Designing a nanobody against a bacterial YciI family protein

The target, a YciI family protein or possibly one domain of it, reads: MQFMLLIHGDERISNAATPPDATVMSPAYTAYNAALVKSGAMIAGSRLRPTSDATSVRIRNGRTEVLNGPYAETKEQFGGYYLIEAPDLDAAMDWATKCPATQTGTIEVRPVVAN

The starting nanobody reads: QVQLVESGGGLVQAGGTLKLSCAASGSTDSIYQMAWYRQAPGKQRELVASIFNTGEANYADSVKGRFTISKDNAENTLYLRMNSLKPEDTAVYYCKAVTVLDYEWLAYWGQGTQVTVSS

The site combines a helical face (T30, N33, A34, V37, K38), a strand (I43 to R47) and loop residues (A22, T23, M25, G40, M42). The binder's CDR3 runs along that strand, with W105 and A107 making backbone hydrogen bonds to it, while its Y32, Q33 and V98 gather around target V37. Residues are numbered sequentially along each chain, without an antibody numbering scheme.

Nothing here is measured: every structure and every effect on binding is a model's prediction. Each round makes substitutions in the binder's running best and is compared with it.

1. What does Y32→F do to binding? It greatly weakens predicted binding. This CDR1 tyrosine rests against target V37, and without its hydroxyl the model cannot place the binder reliably. No hydrogen bond from that hydroxyl to the target is evident, so the contacts do not explain the loss.

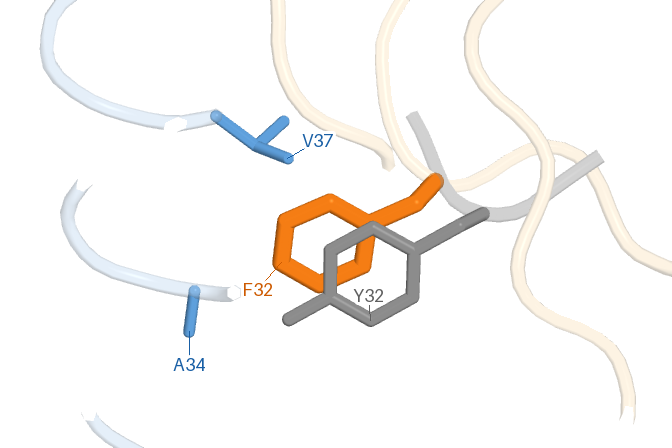
Y32→F near target A34 and V37, with the old side chain gray, the new one orange and target residues blue. Only one of the repeated predictions is pictured each time, with dashes for its possible hydrogen bonds; some don't hold up in repeat predictions, and the text doesn't count them.

2. Does V98→Y/W105→Y make the binder bind better? No, it is predicted to bind far worse. In CDR3, V98 touches target V37, and W105 lies across M25, N33, V37 and M42. With tyrosines there, no dependable complex emerges. Crowding at 98 or poorer coverage at 105 could be responsible.

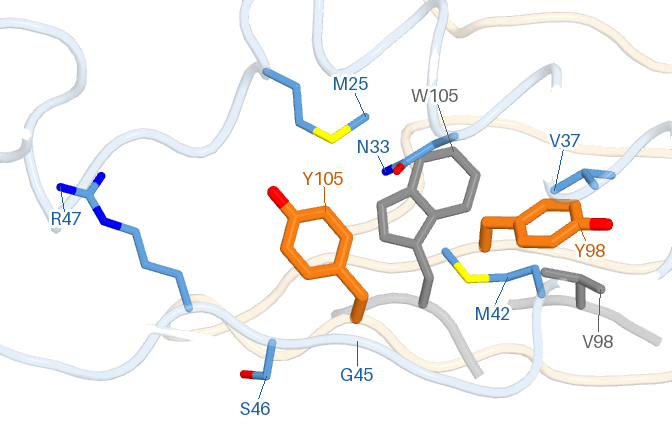
V98→Y/W105→Y among target M25, N33, V37, M42 and G45.

3. Is binding better after Y103→I, or not? It is not; the prediction is much worse. This CDR3 tyrosine contacts target A22, M25 and R47, hydrogen bonding to R47 and the A22 backbone. Isoleucine leaves the binder's placement uncertain, perhaps because its side chain cannot form such bonds.

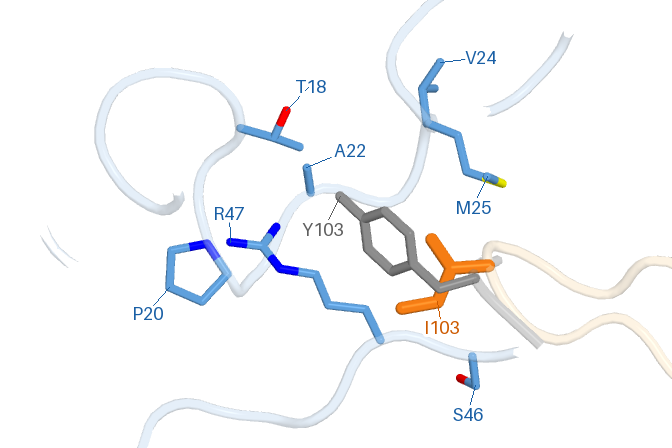
Y103→I near target A22, M25, S46 and R47.

4. Is Y103→T likely to harm binding? No, it is predicted to help, and joins the running best. Threonine gives up the tyrosine's bonds but sits against target T23, M25 and R47, and hydrogen bonds to S46 through both backbone and side chain. Since isoleucine is also branched but has no hydroxyl, hydrogen bonding seems to matter here.

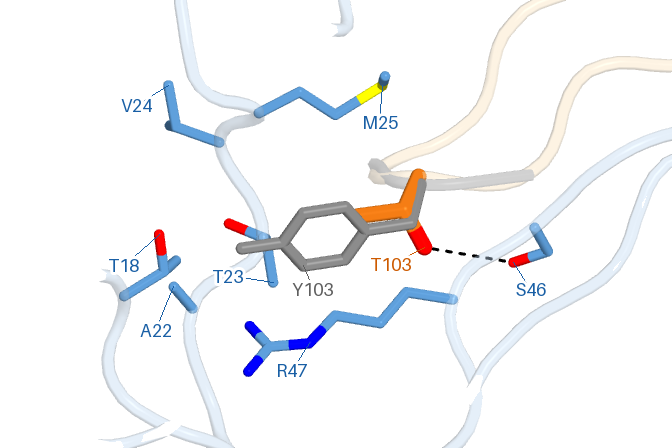
Y103→T near target A22, T23, M25, S46 and R47.

5. Does N58→T/V98→T help or hurt? It hurts predicted binding. In CDR2, N58 grazes target K38, whereas T58 makes no lasting contact. T98 still meets V37, but brings a hydroxyl to a hydrocarbon neighbor, plausibly a poorer match. Either change could account for the decline.

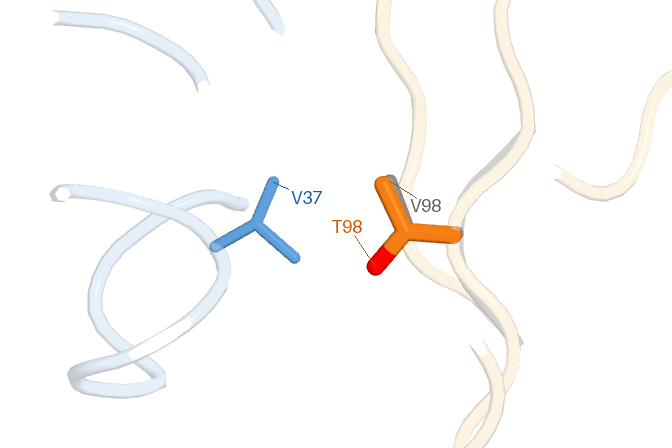
V98→T beside target V37.

6. What does V98→I/L106→Q do to binding? It strengthens predicted binding, and both substitutions are carried forward. The longer I98 keeps target V37 and also reaches M42. In CDR3, Q106 trades leucine's contact with A44 for a hydrogen bond to the I43 backbone. Both look useful, but their contributions cannot be separated.

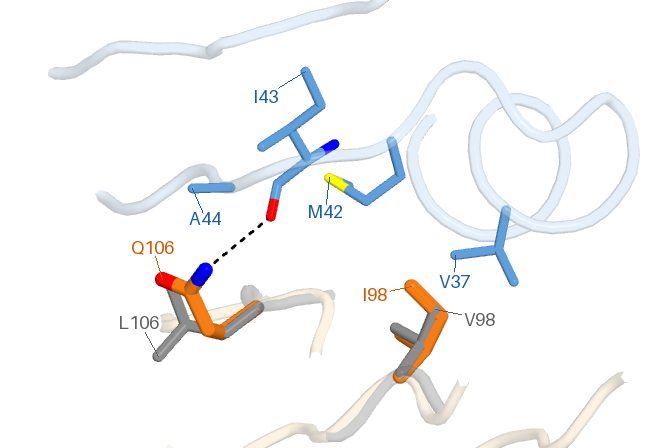
V98→I/L106→Q with target V37, M42, I43 and A44.

7. Does F52→H/D102→N improve binding? No, the computed result is far worse. F52 in CDR2 lies against target K38, a contact histidine fails to hold. In CDR3, N102 touches T23 as aspartate does, but without the charge. Losing either the ring's packing or that charge might be the cause.

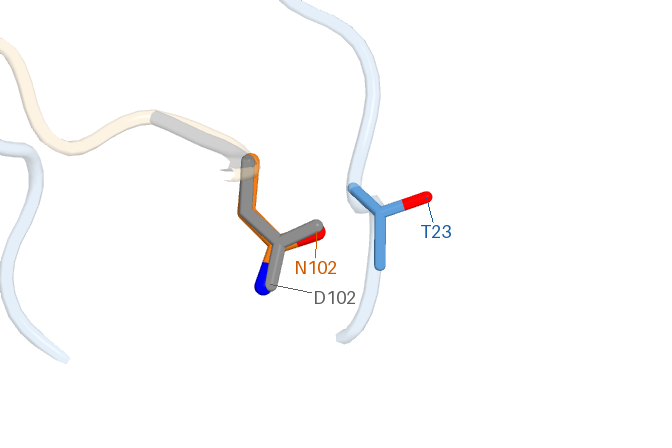
D102→N beside target T23.

8. Is binding better after I98→K? No, it is expected to be much worse. Isoleucine nestles against target V37 and M42, while lysine yields no trustworthy binding arrangement. A long, charged side chain probably suits these nonpolar neighbors poorly.

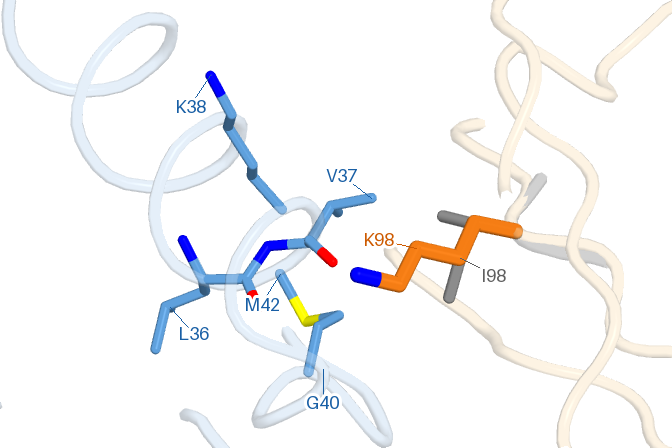
I98→K laid onto the earlier design's pose, near target V37, K38, G40 and M42.

9. Is Y32→F/N58→Y likely to be harmful? Yes, the model finds it very harmful. Y32 touches target V37 and N58 brushes K38, but the variant has no convincing position on the target. Y32→F is damaging alone in round 1, so we learn little about tyrosine at 58.

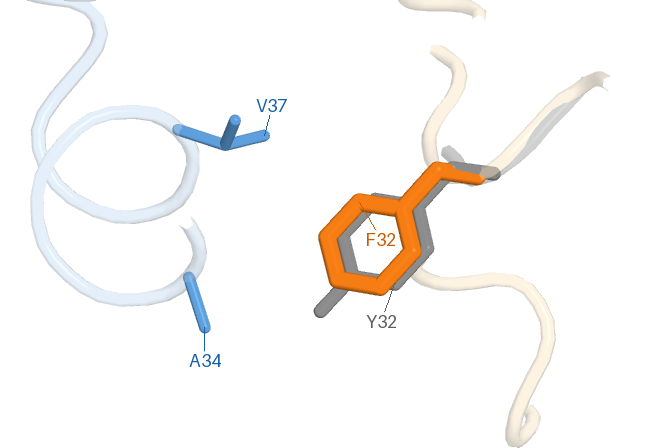
Y32→F near target A34 and V37.

10. Does W105→N help or hurt? It hurts badly in the prediction. Tryptophan spans target M25, N33, V37 and M42 while its backbone bonds to G45. With asparagine, the complex becomes uncertain. That backbone bond remains chemically possible, so the missing broad ring is the likelier problem.

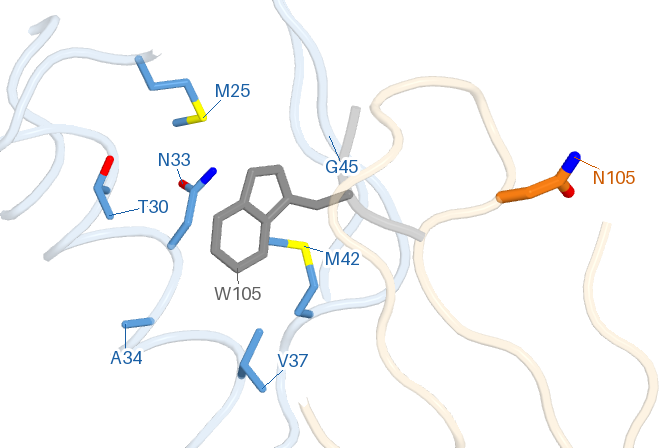
W105→N laid onto the earlier design's pose, among target M25, N33, V37, M42 and G45.

11. What does Y32→K/T103→I do to binding? Predicted binding falls sharply, and the model cannot settle on a complex. Lysine replaces the ring beside target V37 with a charged chain, and isoleucine removes the hydroxyl that bonds to S46. Both positions have already proved sensitive, so either could be at fault.

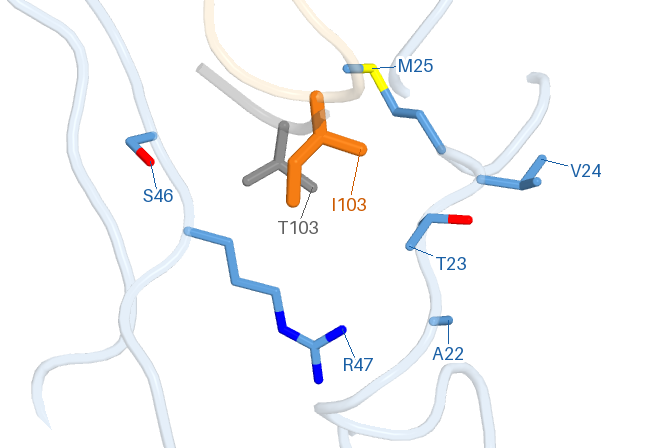
T103→I near target T23, M25, S46 and R47.

12. Does I98→F/D102→G make the binder bind better? No, it is modelled as far worse. F98 keeps target V37 and M42 and adds I43, while G102 only skims T23 and M25, where aspartate presses on T23. Elsewhere, binder T103 gains a bond to the R47 backbone and W105 reaches A34, but Q106 loses its bond to I43. The bulky ring or the flexible glycine may shift the loop; new contacts need not mean a better design.

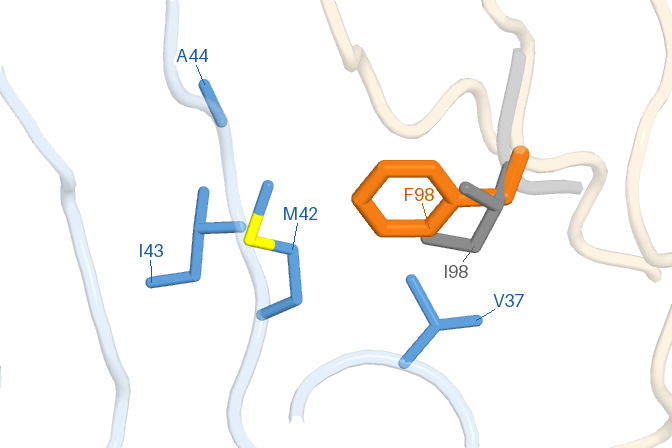
I98→F with target V37, M42, I43 and A44.

13. Is binding better after Y32→T, or not? It is far worse by prediction. Threonine offers a hydroxyl but lacks the ring that meets target V37, and the binder's position becomes doubtful. Taken with round 1, this suggests that neither ring nor hydroxyl suffices alone.

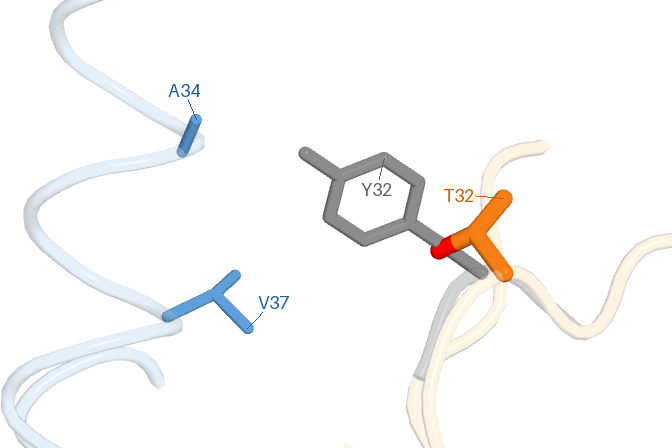
Y32→T laid onto the earlier design's pose, near target A34 and V37.

14. Is Y32→F/D102→L likely to harm binding? Yes, severely, according to the model. The original residues contact target V37 and T23, respectively, and the variant finds no reliable fit. Phenylalanine at 32 could explain this by itself, leaving leucine's effect unknown.

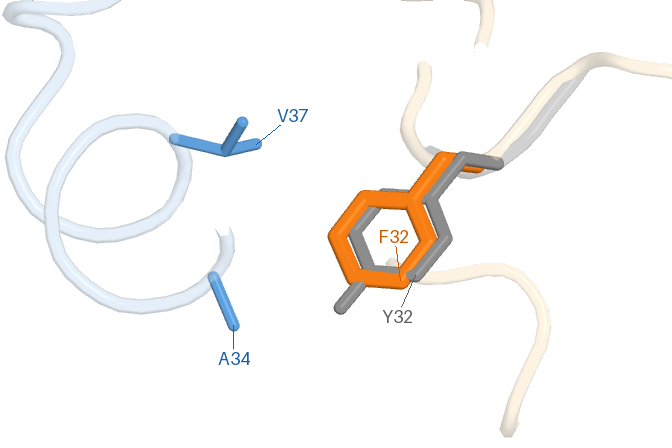
Y32→F near target A34 and V37.

15. Does Y32→N help or hurt? It hurts computed binding greatly. A small amide replaces the ring against target V37, and no credible complex results. Polarity alone apparently cannot stand in for tyrosine.

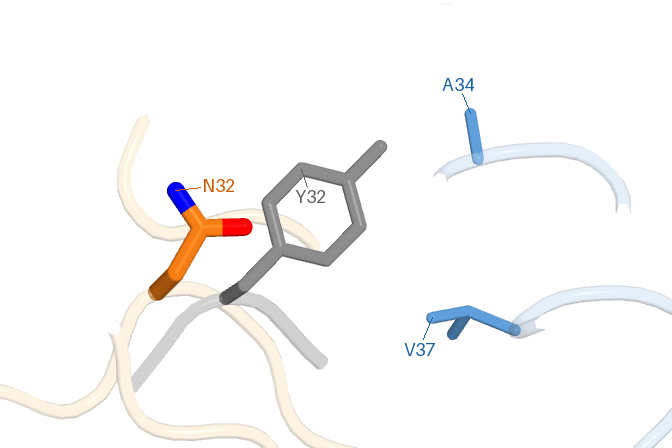
Y32→N near target A34 and V37.

16. What does Y32→V/E104→V do to binding? It is predicted to weaken it greatly. Y32 leans on target V37, while E104 in CDR3 only grazes G45 and S46. With both valines, placement is uncertain. Given the other results at 32, we cannot assume that 104 needs glutamate.

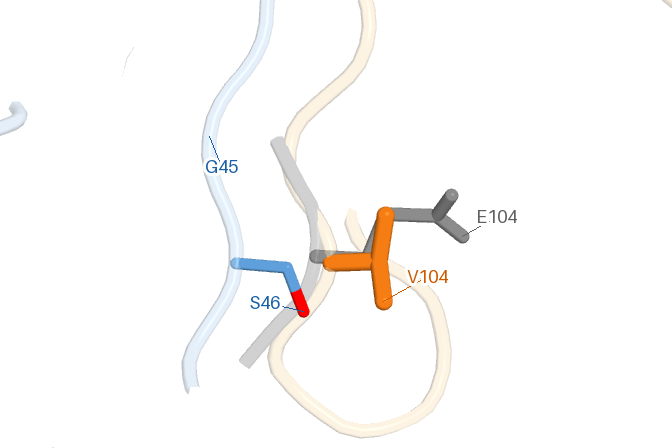
E104→V beside target G45 and S46.

17. Does K96→L/D102→N improve binding? No, the expected binding is far poorer. K96, at the base of CDR3, lightly touches target G40 and M42, and D102 meets T23. Removing both charges leaves no well-defined complex. D102→N also appears in round 7, which makes it a suspect, though it is never tested alone.

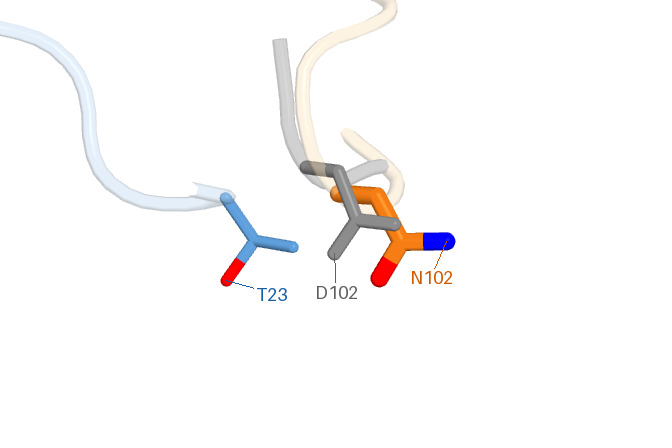
D102→N laid onto the earlier design's pose, beside target T23.

18. Is binding better after T103→Y/Q106→E? No, the prediction is much worse, with no secure placement. Tyrosine displaces the threonine that bonds to target S46, undoing round 4. Glutamate lacks the amide with which Q106 can donate a hydrogen bond to the I43 backbone. Since the starting design accommodates Y103, the glutamate may well contribute.

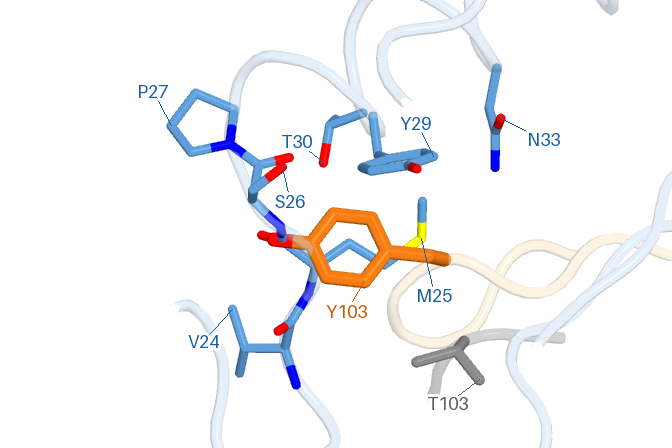
T103→Y laid onto the earlier design's pose, near target V24, M25, Y29 and N33.

19. Is Q33→Y/E104→R likely to be harmful? No, it is predicted to be beneficial, and both substitutions enter the running best. In CDR1, Y33 keeps glutamine's contact with target V37 but offers a broader, less polar surface. R104 settles against S46, which glutamate only grazes. Closer packing may explain the gain, though neither change can be credited alone.

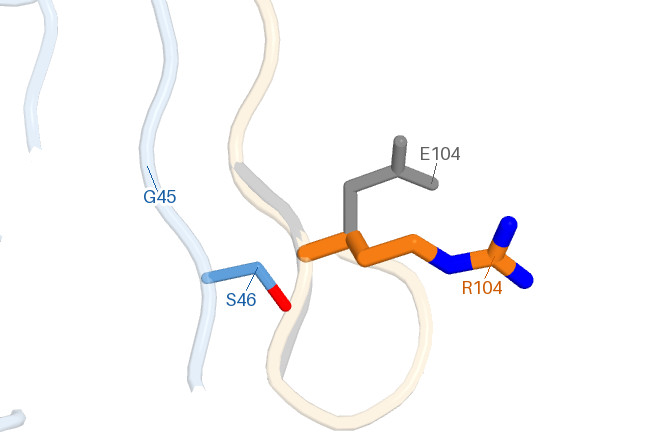
E104→R beside target G45 and S46.

The best design overall carries Q33→Y/V98→I/Y103→T/E104→R/L106→Q. It is predicted to bind far better than the start, with a confidently modelled interface, and reads: QVQLVESGGGLVQAGGTLKLSCAASGSTDSIYYMAWYRQAPGKQRELVASIFNTGEANYADSVKGRFTISKDNAENTLYLRMNSLKPEDTAVYYCKAITVLDTRWQAYWGQGTQVTVSS

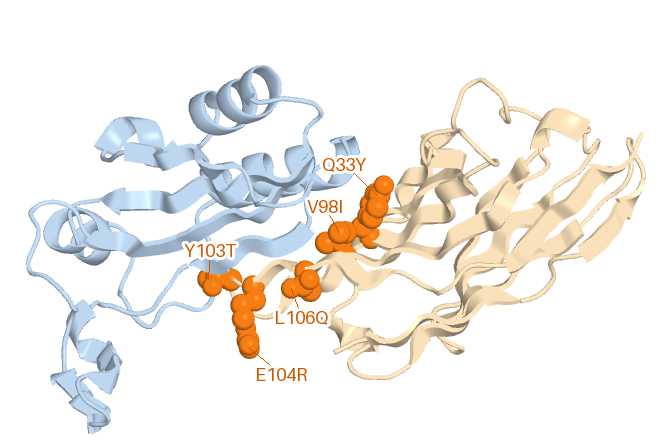
The whole final complex, with the target pale blue, the binder pale orange and side chains that differ from the start as orange spheres.

What, then, does this target want? Around its V37 and M42, the predictions favor nonpolar and aromatic surfaces: the binder's broad W105, a medium aliphatic residue such as I98, and tyrosines at 32 and 33. Every replacement tried at 32 or 105 accompanies a large predicted loss. At 98, lysine fares badly alone, and threonine and aromatic rings fare poorly in combinations.

Along the target's strand, the predictions favor hydrogen bonding, from the backbones of binder W105 and A107 to G45 and I43, and from T103 to S46. Q106 bonding to I43 and R104 lying against S46 fit too, although they, like Y33 and I98, are supported only in pairs. At the edges, binder F52 rests on target K38, E56 forms a salt bridge with that lysine, and D102 meets T23, and all are best left in place on this evidence. Above all, the predictions argue against replacing Y32, shrinking W105, putting lysine at 98 or putting isoleucine at 103.